# Designing a minibinder against a C2H2-type domain-containing protein

The target was a C2H2-type domain-containing protein from Desulfovibrionaceae, possibly a single domain of it.

Target sequence: MSDKNTHVLPLYDRQGNLHSITISAELWNRVGRKVAPLLENALDAMYPTVEQPEPLEDWESFKEFWDFRYPFNAEVQCNCCGAKTEDWEHDAAKPFRLTNANLGGLLVFRCKACGATVRKKHFKDHICYEHTAVCTE

Starting binder, 66 residues: GIIRLSKNDILEVIPLPGGLVDIELIIIDGENVLKERFLMIADSEDELIEFAENYVSRYRRLIARQ

Structure prediction before any mutation:
């Protein structure tokens, strides 16, 4: 016999304004995985991130442990605006900013021309690009 | 859902709208636990498993070098 207030408890300040909402661990375990991305998106909007240094150590690890069936290449292209580079690492114009590189085969860039997120996904025998344009929703 | 890749390697997948998936990869190496989260589009569970297996394989080669 659970009381709803034991799972979702609004807390008010002395002025009667909503201060916070407490969510029980049991409820969070049931819905948190769906809710967490929404909270993260909202938090990113409330606290815009200062640009972090490019993760060049991860880029070097990505290259070092390359074992896909095709040769490594540093090409990056943005299908949202048509920007591209033949060699991200050495292109002095720096048309893309690296935001993530990981051992699974994912490279993530920000297109400097249009702001799109460019995901270069490597699979064993092919590469797939995904783009997320800047969206005003 | 949870996909066990091996005794010590777990892939947790949360489907999101638009074909996106929120992935947590958990790799246990002795007392060390690596947790990595990714947001990506995957057309199938096999693609997620391939991505995760590549990550695990390369991560273990990395730590074996050290």
């Amino acid at each position: 016999m659970s009381d709803k207030n034991t799972h979702v408890l609004p807390l008010y300040d002395r002025q009667g304004n909503l201060h916070s909402i407490t969510i029980s661990a049991e409820l969070w375990n049931r819905v948190g995985r769906k809710v967490a991305p929404l909270l993260e998106n909202a938090l990113d909007a409330m606290y815009p991130t200062v640009e972090q240094p490019e993760p060049l150590e991860d880029w070097e690890s990505f290259k070092e442990f390359w074992d896909f069936r095709y040769p490594f290449n540093a090409e990056v292209q943005c299908n949202c605006c048509g920007a591209k580079t033949e060699d991200w690492e050495h292109d002095a114009a720096k048309p893309f900013r690296l935001t993530n590189a990981n051992l699974g085969g994912l490279l993530v860039f920000r297109c400097k021309a249009c702001g799109a997120t460019v995901r270069k996904k490597h699979f064993k025998d092919h590469i797939c690009y995904e783009h997320t344009a800047v969206c005003t929703e | 859902g949870i996909i066990r890749l091996s005794k010590n390697d777990i892939l947790e997948v949360i489907p999101l709208p638009g074909g996106l998936v929120d992935i947590e990869l958990i790799i246990i190496d002795g007392e060390n636990v690596l947790k990595e989260r990714f947001l990506m589009i995957a057309d199938s569970e096999d693609e997620l498993i391939e991505f995760a297996e590549n990550y695990v394989s390369r991560y273990r080669r990395l730590i074996a070098r050290q």

The target site combined a helix bearing Glu64 and Phe65, loops bearing Asp67, Leu103 and Gly104, and strands bearing Asn102, Leu106, Arg119, Lys121, Phe123 and Glu130.

None of these binders was made or assayed, so all structures and binding effects are predictions. Each candidate was built on the baseline, the best design so far, and compared with it. The first baseline was the starting binder, which had no reliable placement on the target.

## p.Glu50Trp and p.Arg58Trp

This pair was computed to be unfavorable. Two charged residues of the binder's helix became bulky aromatics. Tryptophan can bury much surface, but neither design had a dependable pose, so no contact explained the decline.

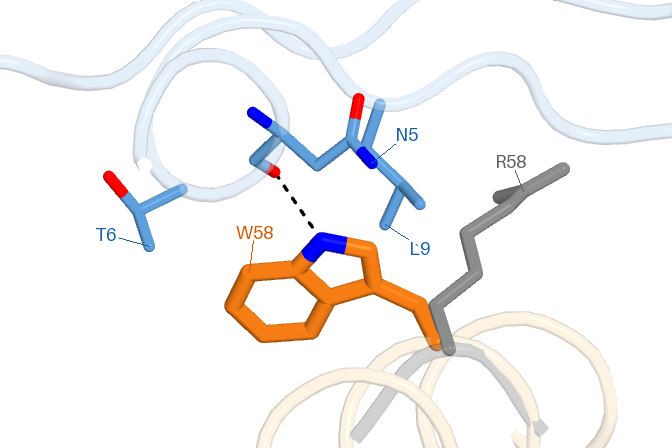
The p.Arg58Trp site near target Asn5, Thr6 and Leu9 (blue), with the old side chain gray, the new one orange and the old binder laid onto the new pose. In every panel, a dashed line is a polar contact in that particular model; some don't hold up in repeat predictions, and the text doesn't count them.

## p.Leu16Tyr and p.Tyr55Glu

The computed effect of these mutations was unfavorable. The binder's second strand gained an aromatic ring, while its helix traded one for a negative charge. Its position on the target remained uncertain.

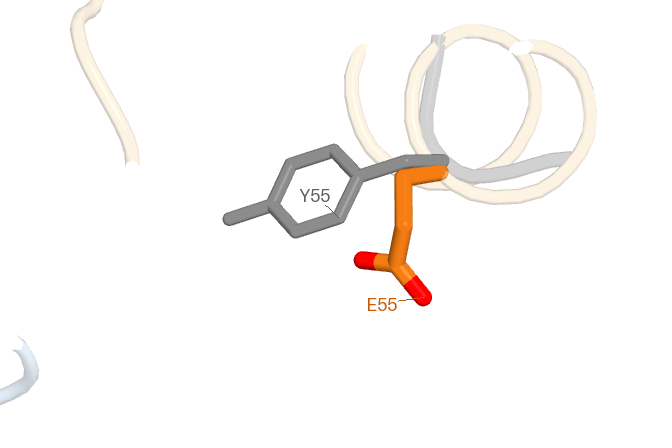
The p.Tyr55Glu site, with the old binder laid onto the new pose and no target residue close enough to draw.

## p.Phe38Gln, p.Glu50Gln and p.Arg58Trp

This candidate was computed to be unfavorable. Glutamine replaced a ring on the binder's fourth strand and an acid on its helix, and tryptophan replaced a helical arginine. No trustworthy interface emerged to explain the result.

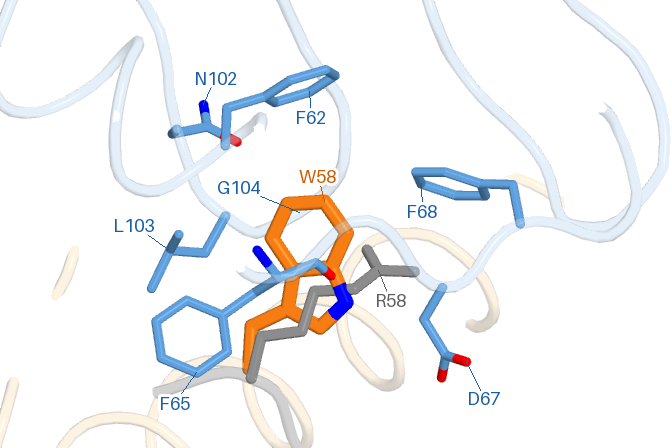
The p.Arg58Trp site among target residues including Phe65, Asp67, Phe68 and Leu103.

## p.Ile41Tyr and p.Arg58Asp

Together, these changes were computed to be unfavorable. They enlarged a side chain on the binder's fourth strand and reversed a charge on its helix, with the pose still unresolved.

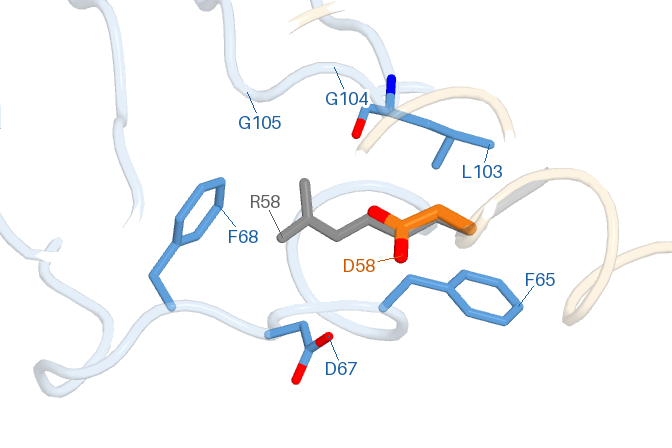
The p.Arg58Asp site near target Phe65, Asp67, Phe68 and Leu103.

## p.Leu39Ile and p.Ile41Val

These substitutions were computed to be roughly neutral, and the starting baseline stayed. Both preserved the hydrophobic character of the binder's fourth strand. Beta-branched residues generally suit strands, but no settled pose followed.

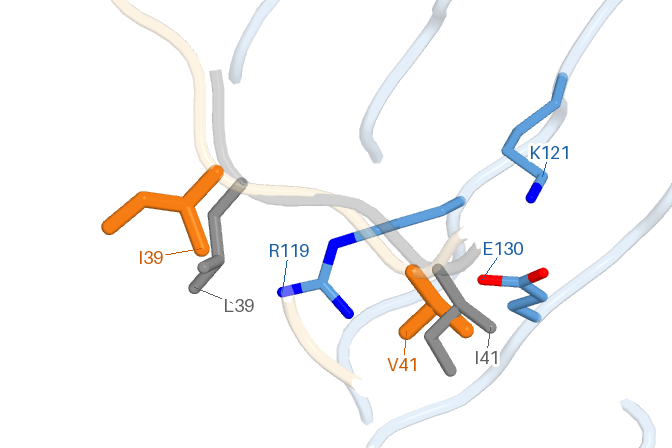
The p.Leu39Ile and p.Ile41Val sites with target Arg119, Lys121 and Glu130.

## p.Tyr55Glu, p.Tyr59Thr and p.Leu62Ile

The computed outcome for this trio was unfavorable. The binder's helix lost two rings and gained two beta-branched residues, which tend to suit helices poorly. Without a reliable pose, any such explanation remained tentative.

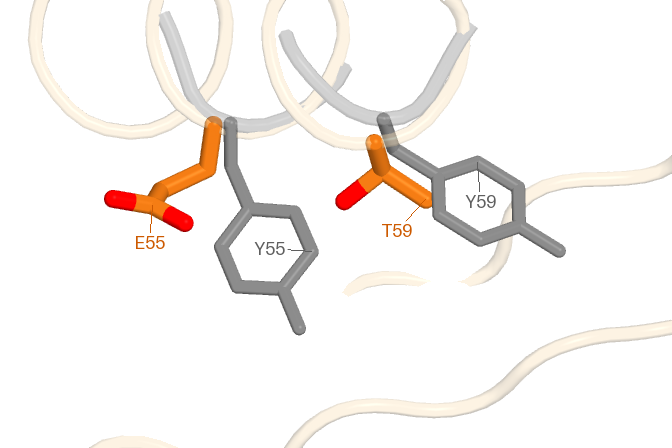
The p.Tyr55Glu and p.Tyr59Thr sites, with the old binder laid onto the new pose and no target residue within drawing range.

## p.Ile41Glu and p.Arg58Lys

This pair was computed to be favorable and entered the baseline. A well-defined pose appeared. On the binder's helix, Lys58 formed a salt bridge with target Asp67, hydrogen-bonded to the backbone of target Phe65, and lay against target Phe65 and Leu103. Lysine plausibly suited this patch by offering a hydrocarbon stem and a charged tip.

On the binder's fourth strand, Glu41 made backbone hydrogen bonds with target Lys121 and Glu130, although it also rested against the like-charged Glu130. Backbone bonds need no particular side chain, and neither mutation could be credited alone.

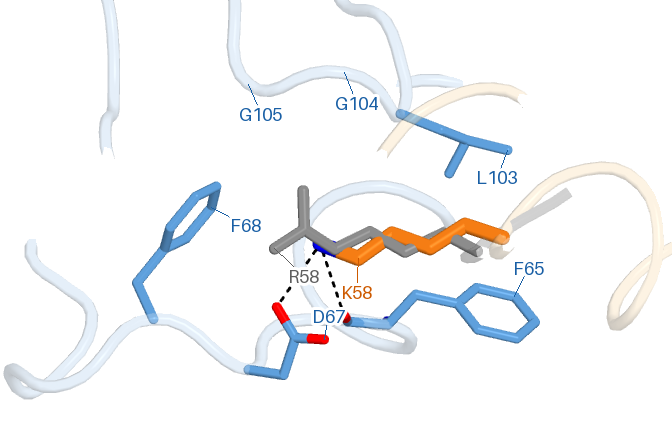
The p.Arg58Lys site with target Phe65, Asp67, Phe68 and Leu103.

## p.Glu47Ile, p.Tyr55Asp and p.Arg61Leu

These helix mutations were computed to be strongly unfavorable, and the pose became uncertain again. In the baseline, binder Glu47 had rested on target Phe123, binder Arg61 on target Phe65, and binder Tyr55 across target Asn102, Leu103 and Gly104. A short, charged aspartate probably could not replace that broad ring, though the other changes may have contributed.

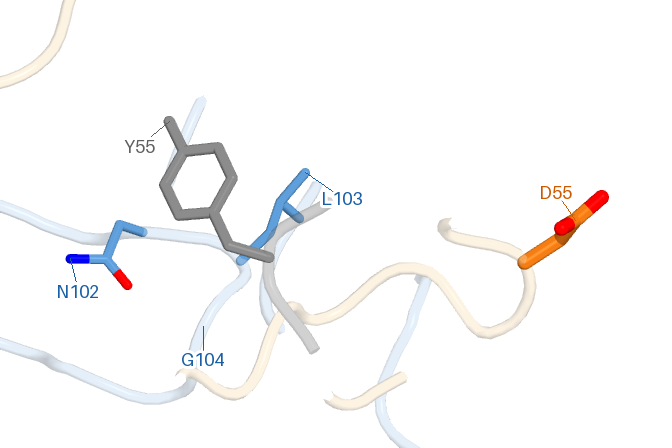
The p.Tyr55Asp site, laid onto the earlier pose beside target Asn102, Leu103 and Gly104.

## p.Glu41His and p.Tyr59Phe

The computed effect was about neutral, leaving the baseline unchanged. Binder His41 kept the backbone bonds to target Lys121 and Glu130, and the packing on Glu130, while removing the like-charge pairing. This suggested that the repulsion cost little and that glutamate itself was dispensable. Binder residue 59 only grazed target Leu103, with or without its hydroxyl.

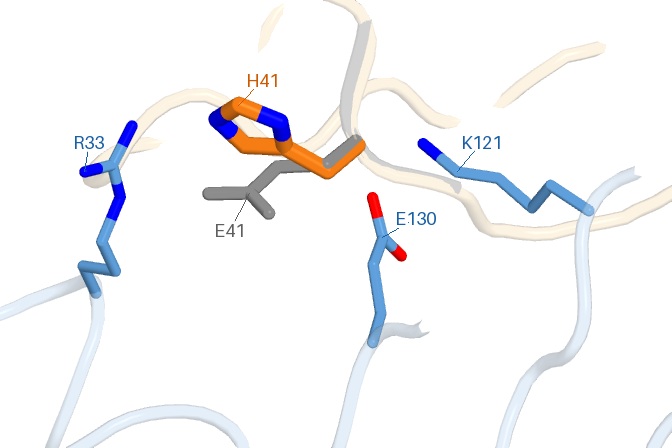
The p.Glu41His site with target Arg33, Lys121 and Glu130, the old binder laid onto the new pose.

## p.Met40Trp, p.Asn54Leu and p.Arg61Ile

This candidate was computed to be comparable to the baseline and was not kept. Binder Trp40 preserved methionine's contact with target Lys121 and also reached target Phe123. Binder Leu54 gave up asparagine's hydrogen bonds to the backbone of target Leu103 and Gly104, leaning instead on target Phe68. Binder Ile61 still met target Phe65.

Elsewhere, binder Glu50 reached target Lys124, and binder Phe51 exchanged target Gly105 for Asn102. Added packing may have offset the lost hydrogen bonds.

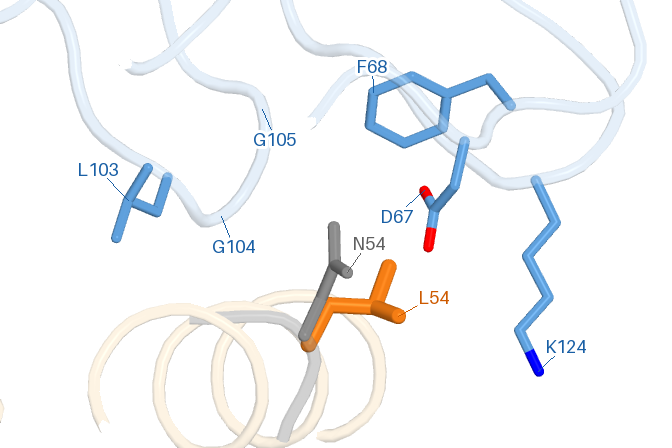
The p.Asn54Leu site among target residues including Phe68, Leu103, Gly104 and Lys124.

## p.Met40Tyr, p.Phe51Asp and p.Lys58Tyr

A strongly unfavorable effect was computed for this set, which could no longer be placed reliably. Binder Met40 had touched target Lys121, and binder Phe51 had covered target Gly104, Gly105 and Leu106. Glycines leave backbone exposed for a flat ring to lie on, whereas aspartate is costly to bury there. Tyrosine also lacked the charge that had paired binder Lys58 with target Asp67. Either loss could have mattered.

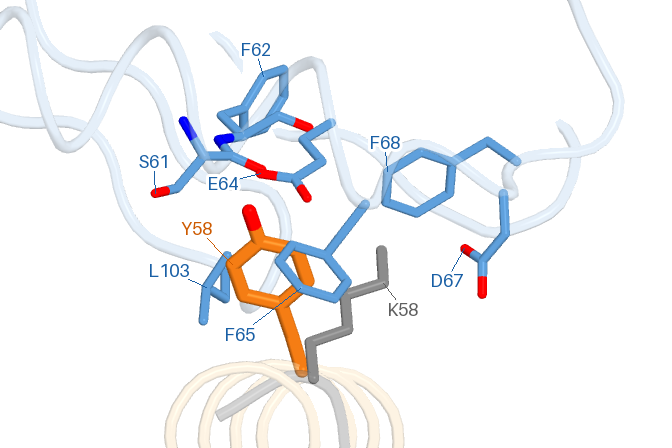
The p.Lys58Tyr site, laid onto the earlier pose near target Glu64, Phe65, Asp67 and Leu103.

## p.Leu20Arg, p.Phe38Leu and p.Leu62Val

This combination was computed to be unfavorable. On the binder's third strand, Leu20 had skimmed target Arg119 and Glu130, and arginine now put a positive charge near that same Arg119. Binder Leu38 still brushed target Asn102 but lost a faint contact with target Leu106, while binder Val62 stayed against target Phe65.

Binder Arg61 gained a salt bridge with target Asp67, but binder Asp43 approached target Glu130, and binder Asn54 lost its bond to the backbone of target Leu103. The new repulsions may have outweighed the gain.

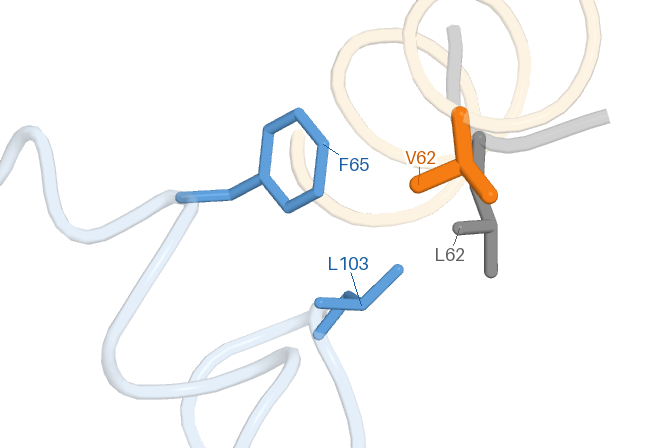
The p.Leu62Val site with target Phe65 and Leu103.

## p.Val13Phe, p.Asp22Glu and p.Glu36Asp

These strand mutations were computed to be strongly favorable, and all three joined the baseline. Binder positions 13 and 22 had no persistent target contact before or after. Binder Asp36 lightly touched target Asn102, where glutamate had made no lasting contact. The contacts did not explain so large a gain; an effect on the binder's own sheet was one possibility.

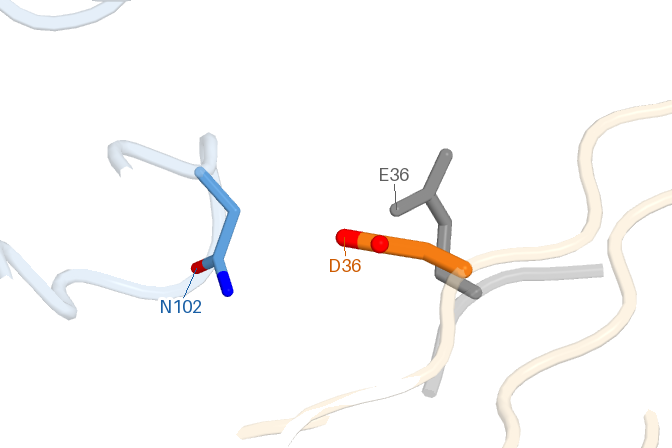
The p.Glu36Asp site with target Asn102.

## p.Met40Tyr, p.Glu41Asp and p.Lys58Asn

This candidate was computed to be strongly unfavorable. Shorter, neutral Asn58 on the binder lost the salt bridge to target Asp67 and all contact with target Phe65, keeping its packing on target Leu103 and bonding to that backbone instead. Binder Asp41 lost its backbone bond to target Glu130 but remained near its charge, as binder Asp43 now was.

Binder Tyr40 added packing on target Leu106, while binder Leu39 lost a backbone bond to target Arg119 and binder Phe51 left target Gly105. The losses at binder positions 58 and 41 offered a likely, though unseparated, explanation.

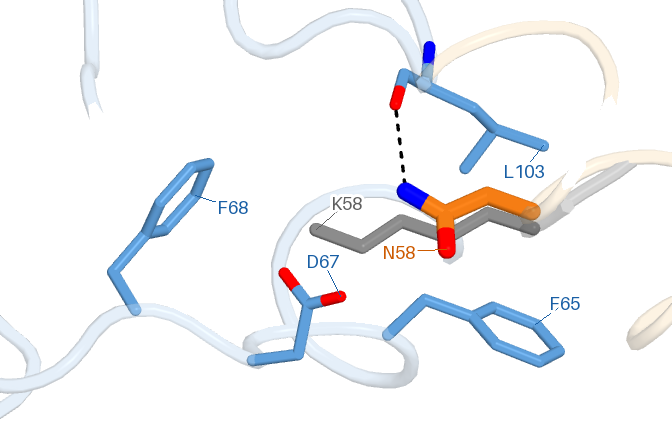
The p.Lys58Asn site with target Phe65, Asp67, Phe68 and Leu103.

## p.Pro17Ser and p.Asp36Glu

The pair was computed to be unfavorable. Binder position 17, on the second strand, made no lasting target contact either way. Restored Glu36 on the binder grazed target Asn100 as well as Asn102, a difference too faint to explain the decline.

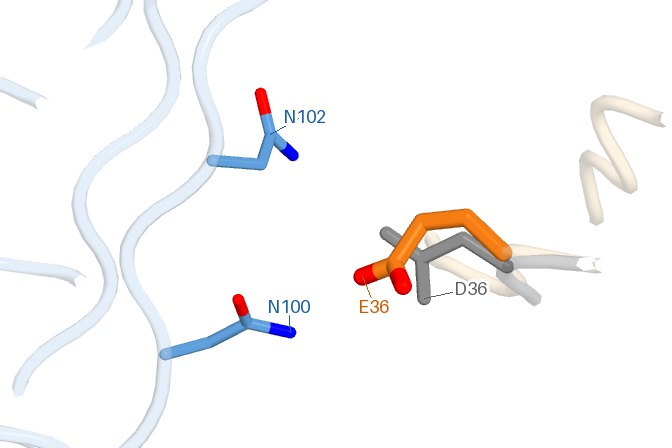
The p.Asp36Glu site with target Asn100 and Asn102, the old binder laid onto the new pose.

## p.Pro17Ser, p.Phe38Tyr and p.Leu62Lys

Essentially no change was computed, and the baseline stood. Binder Tyr38 lay against target Leu106, as phenylalanine had. Binder Lys62 kept target Phe65 but traded target Leu103 for packing and a hydrogen bond with target Ser61. Binder Arg65 gained contact with target Phe65, while binder Leu39 lost its bond to target Arg119.

The tolerance of p.Pro17Ser here hinted that p.Asp36Glu had caused the previous decline, although compensation could not be excluded.

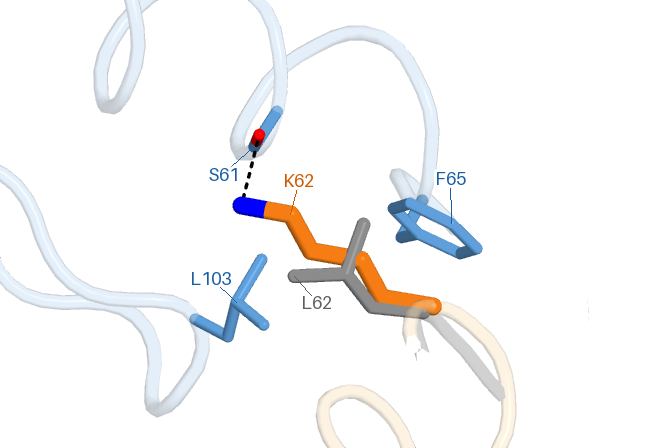
The p.Leu62Lys site with target Ser61, Phe65 and Leu103.

## p.Glu12Ser, p.Phe38Tyr and p.Ile63Leu

These mutations were computed to be about neutral and were not adopted. Binder positions 12, on the second strand, and 63, on the helix, stayed without steady target contacts. Binder Tyr38 again met target Leu106, suggesting room for its hydroxyl. Binder Phe51 gained packing on target Lys121 and Phe123, and binder Asn54 on target Gly104, perhaps balancing the lost bond between binder Leu39 and target Arg119.

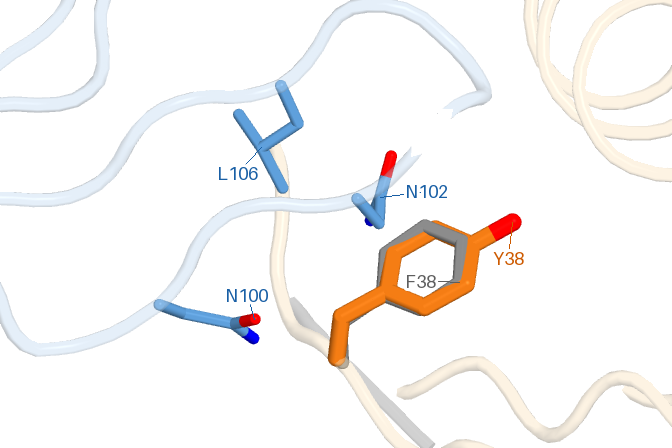
The p.Phe38Tyr site with target Asn100, Asn102 and Leu106.

## The resulting design

The best design carried p.Val13Phe, p.Asp22Glu, p.Glu36Asp, p.Ile41Glu and p.Arg58Lys. It was computed to be far more favorable than the start, with a confidently predicted interface.

Final sequence: GIIRLSKNDILEFIPLPGGLVEIELIIIDGENVLKDRFLMEADSEDELIEFAENYVSKYRRLIARQ

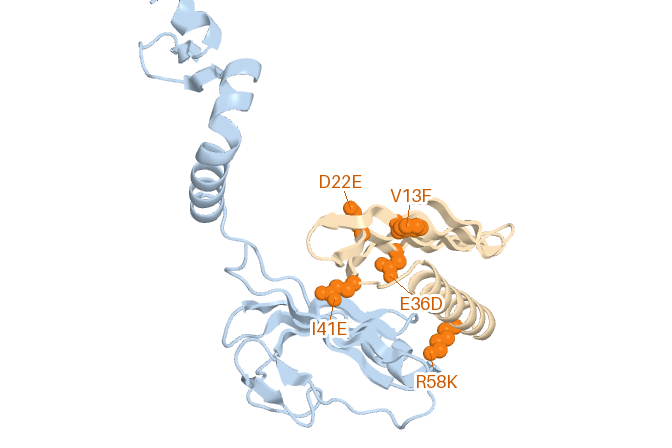
The whole final complex, with the target pale blue, the binder pale orange and side chains differing from the start as orange spheres.

## What this target wants from a binder

The predictions favored a helix and a strand working together. On the binder's helix, they favored lysine at 58, reaching across target Phe65 and Leu103 to Asp67, and aromatic rings at 51 and 55, covering target Asn102 through Leu106. Binder Glu47 and Arg65 added salt bridges to target Lys121 and Glu64, respectively. Binder positions 54, 61 and 62 tolerated replacements that still packed against the target.

On the binder's fourth strand, they favored backbone bonds from position 41, as glutamate or histidine, to target Lys121 and Glu130. An aromatic residue at binder position 38 and methionine or tryptophan at 40 supplied packing. Binder Phe13, Glu22 and Asp36 were favored as a group, for reasons the contacts left open.

The predictions argued against acids at binder positions 51 and 55, loss of the positive charge at 58, and a positive charge beside target Arg119. Each of these warnings was inferred from combined mutations.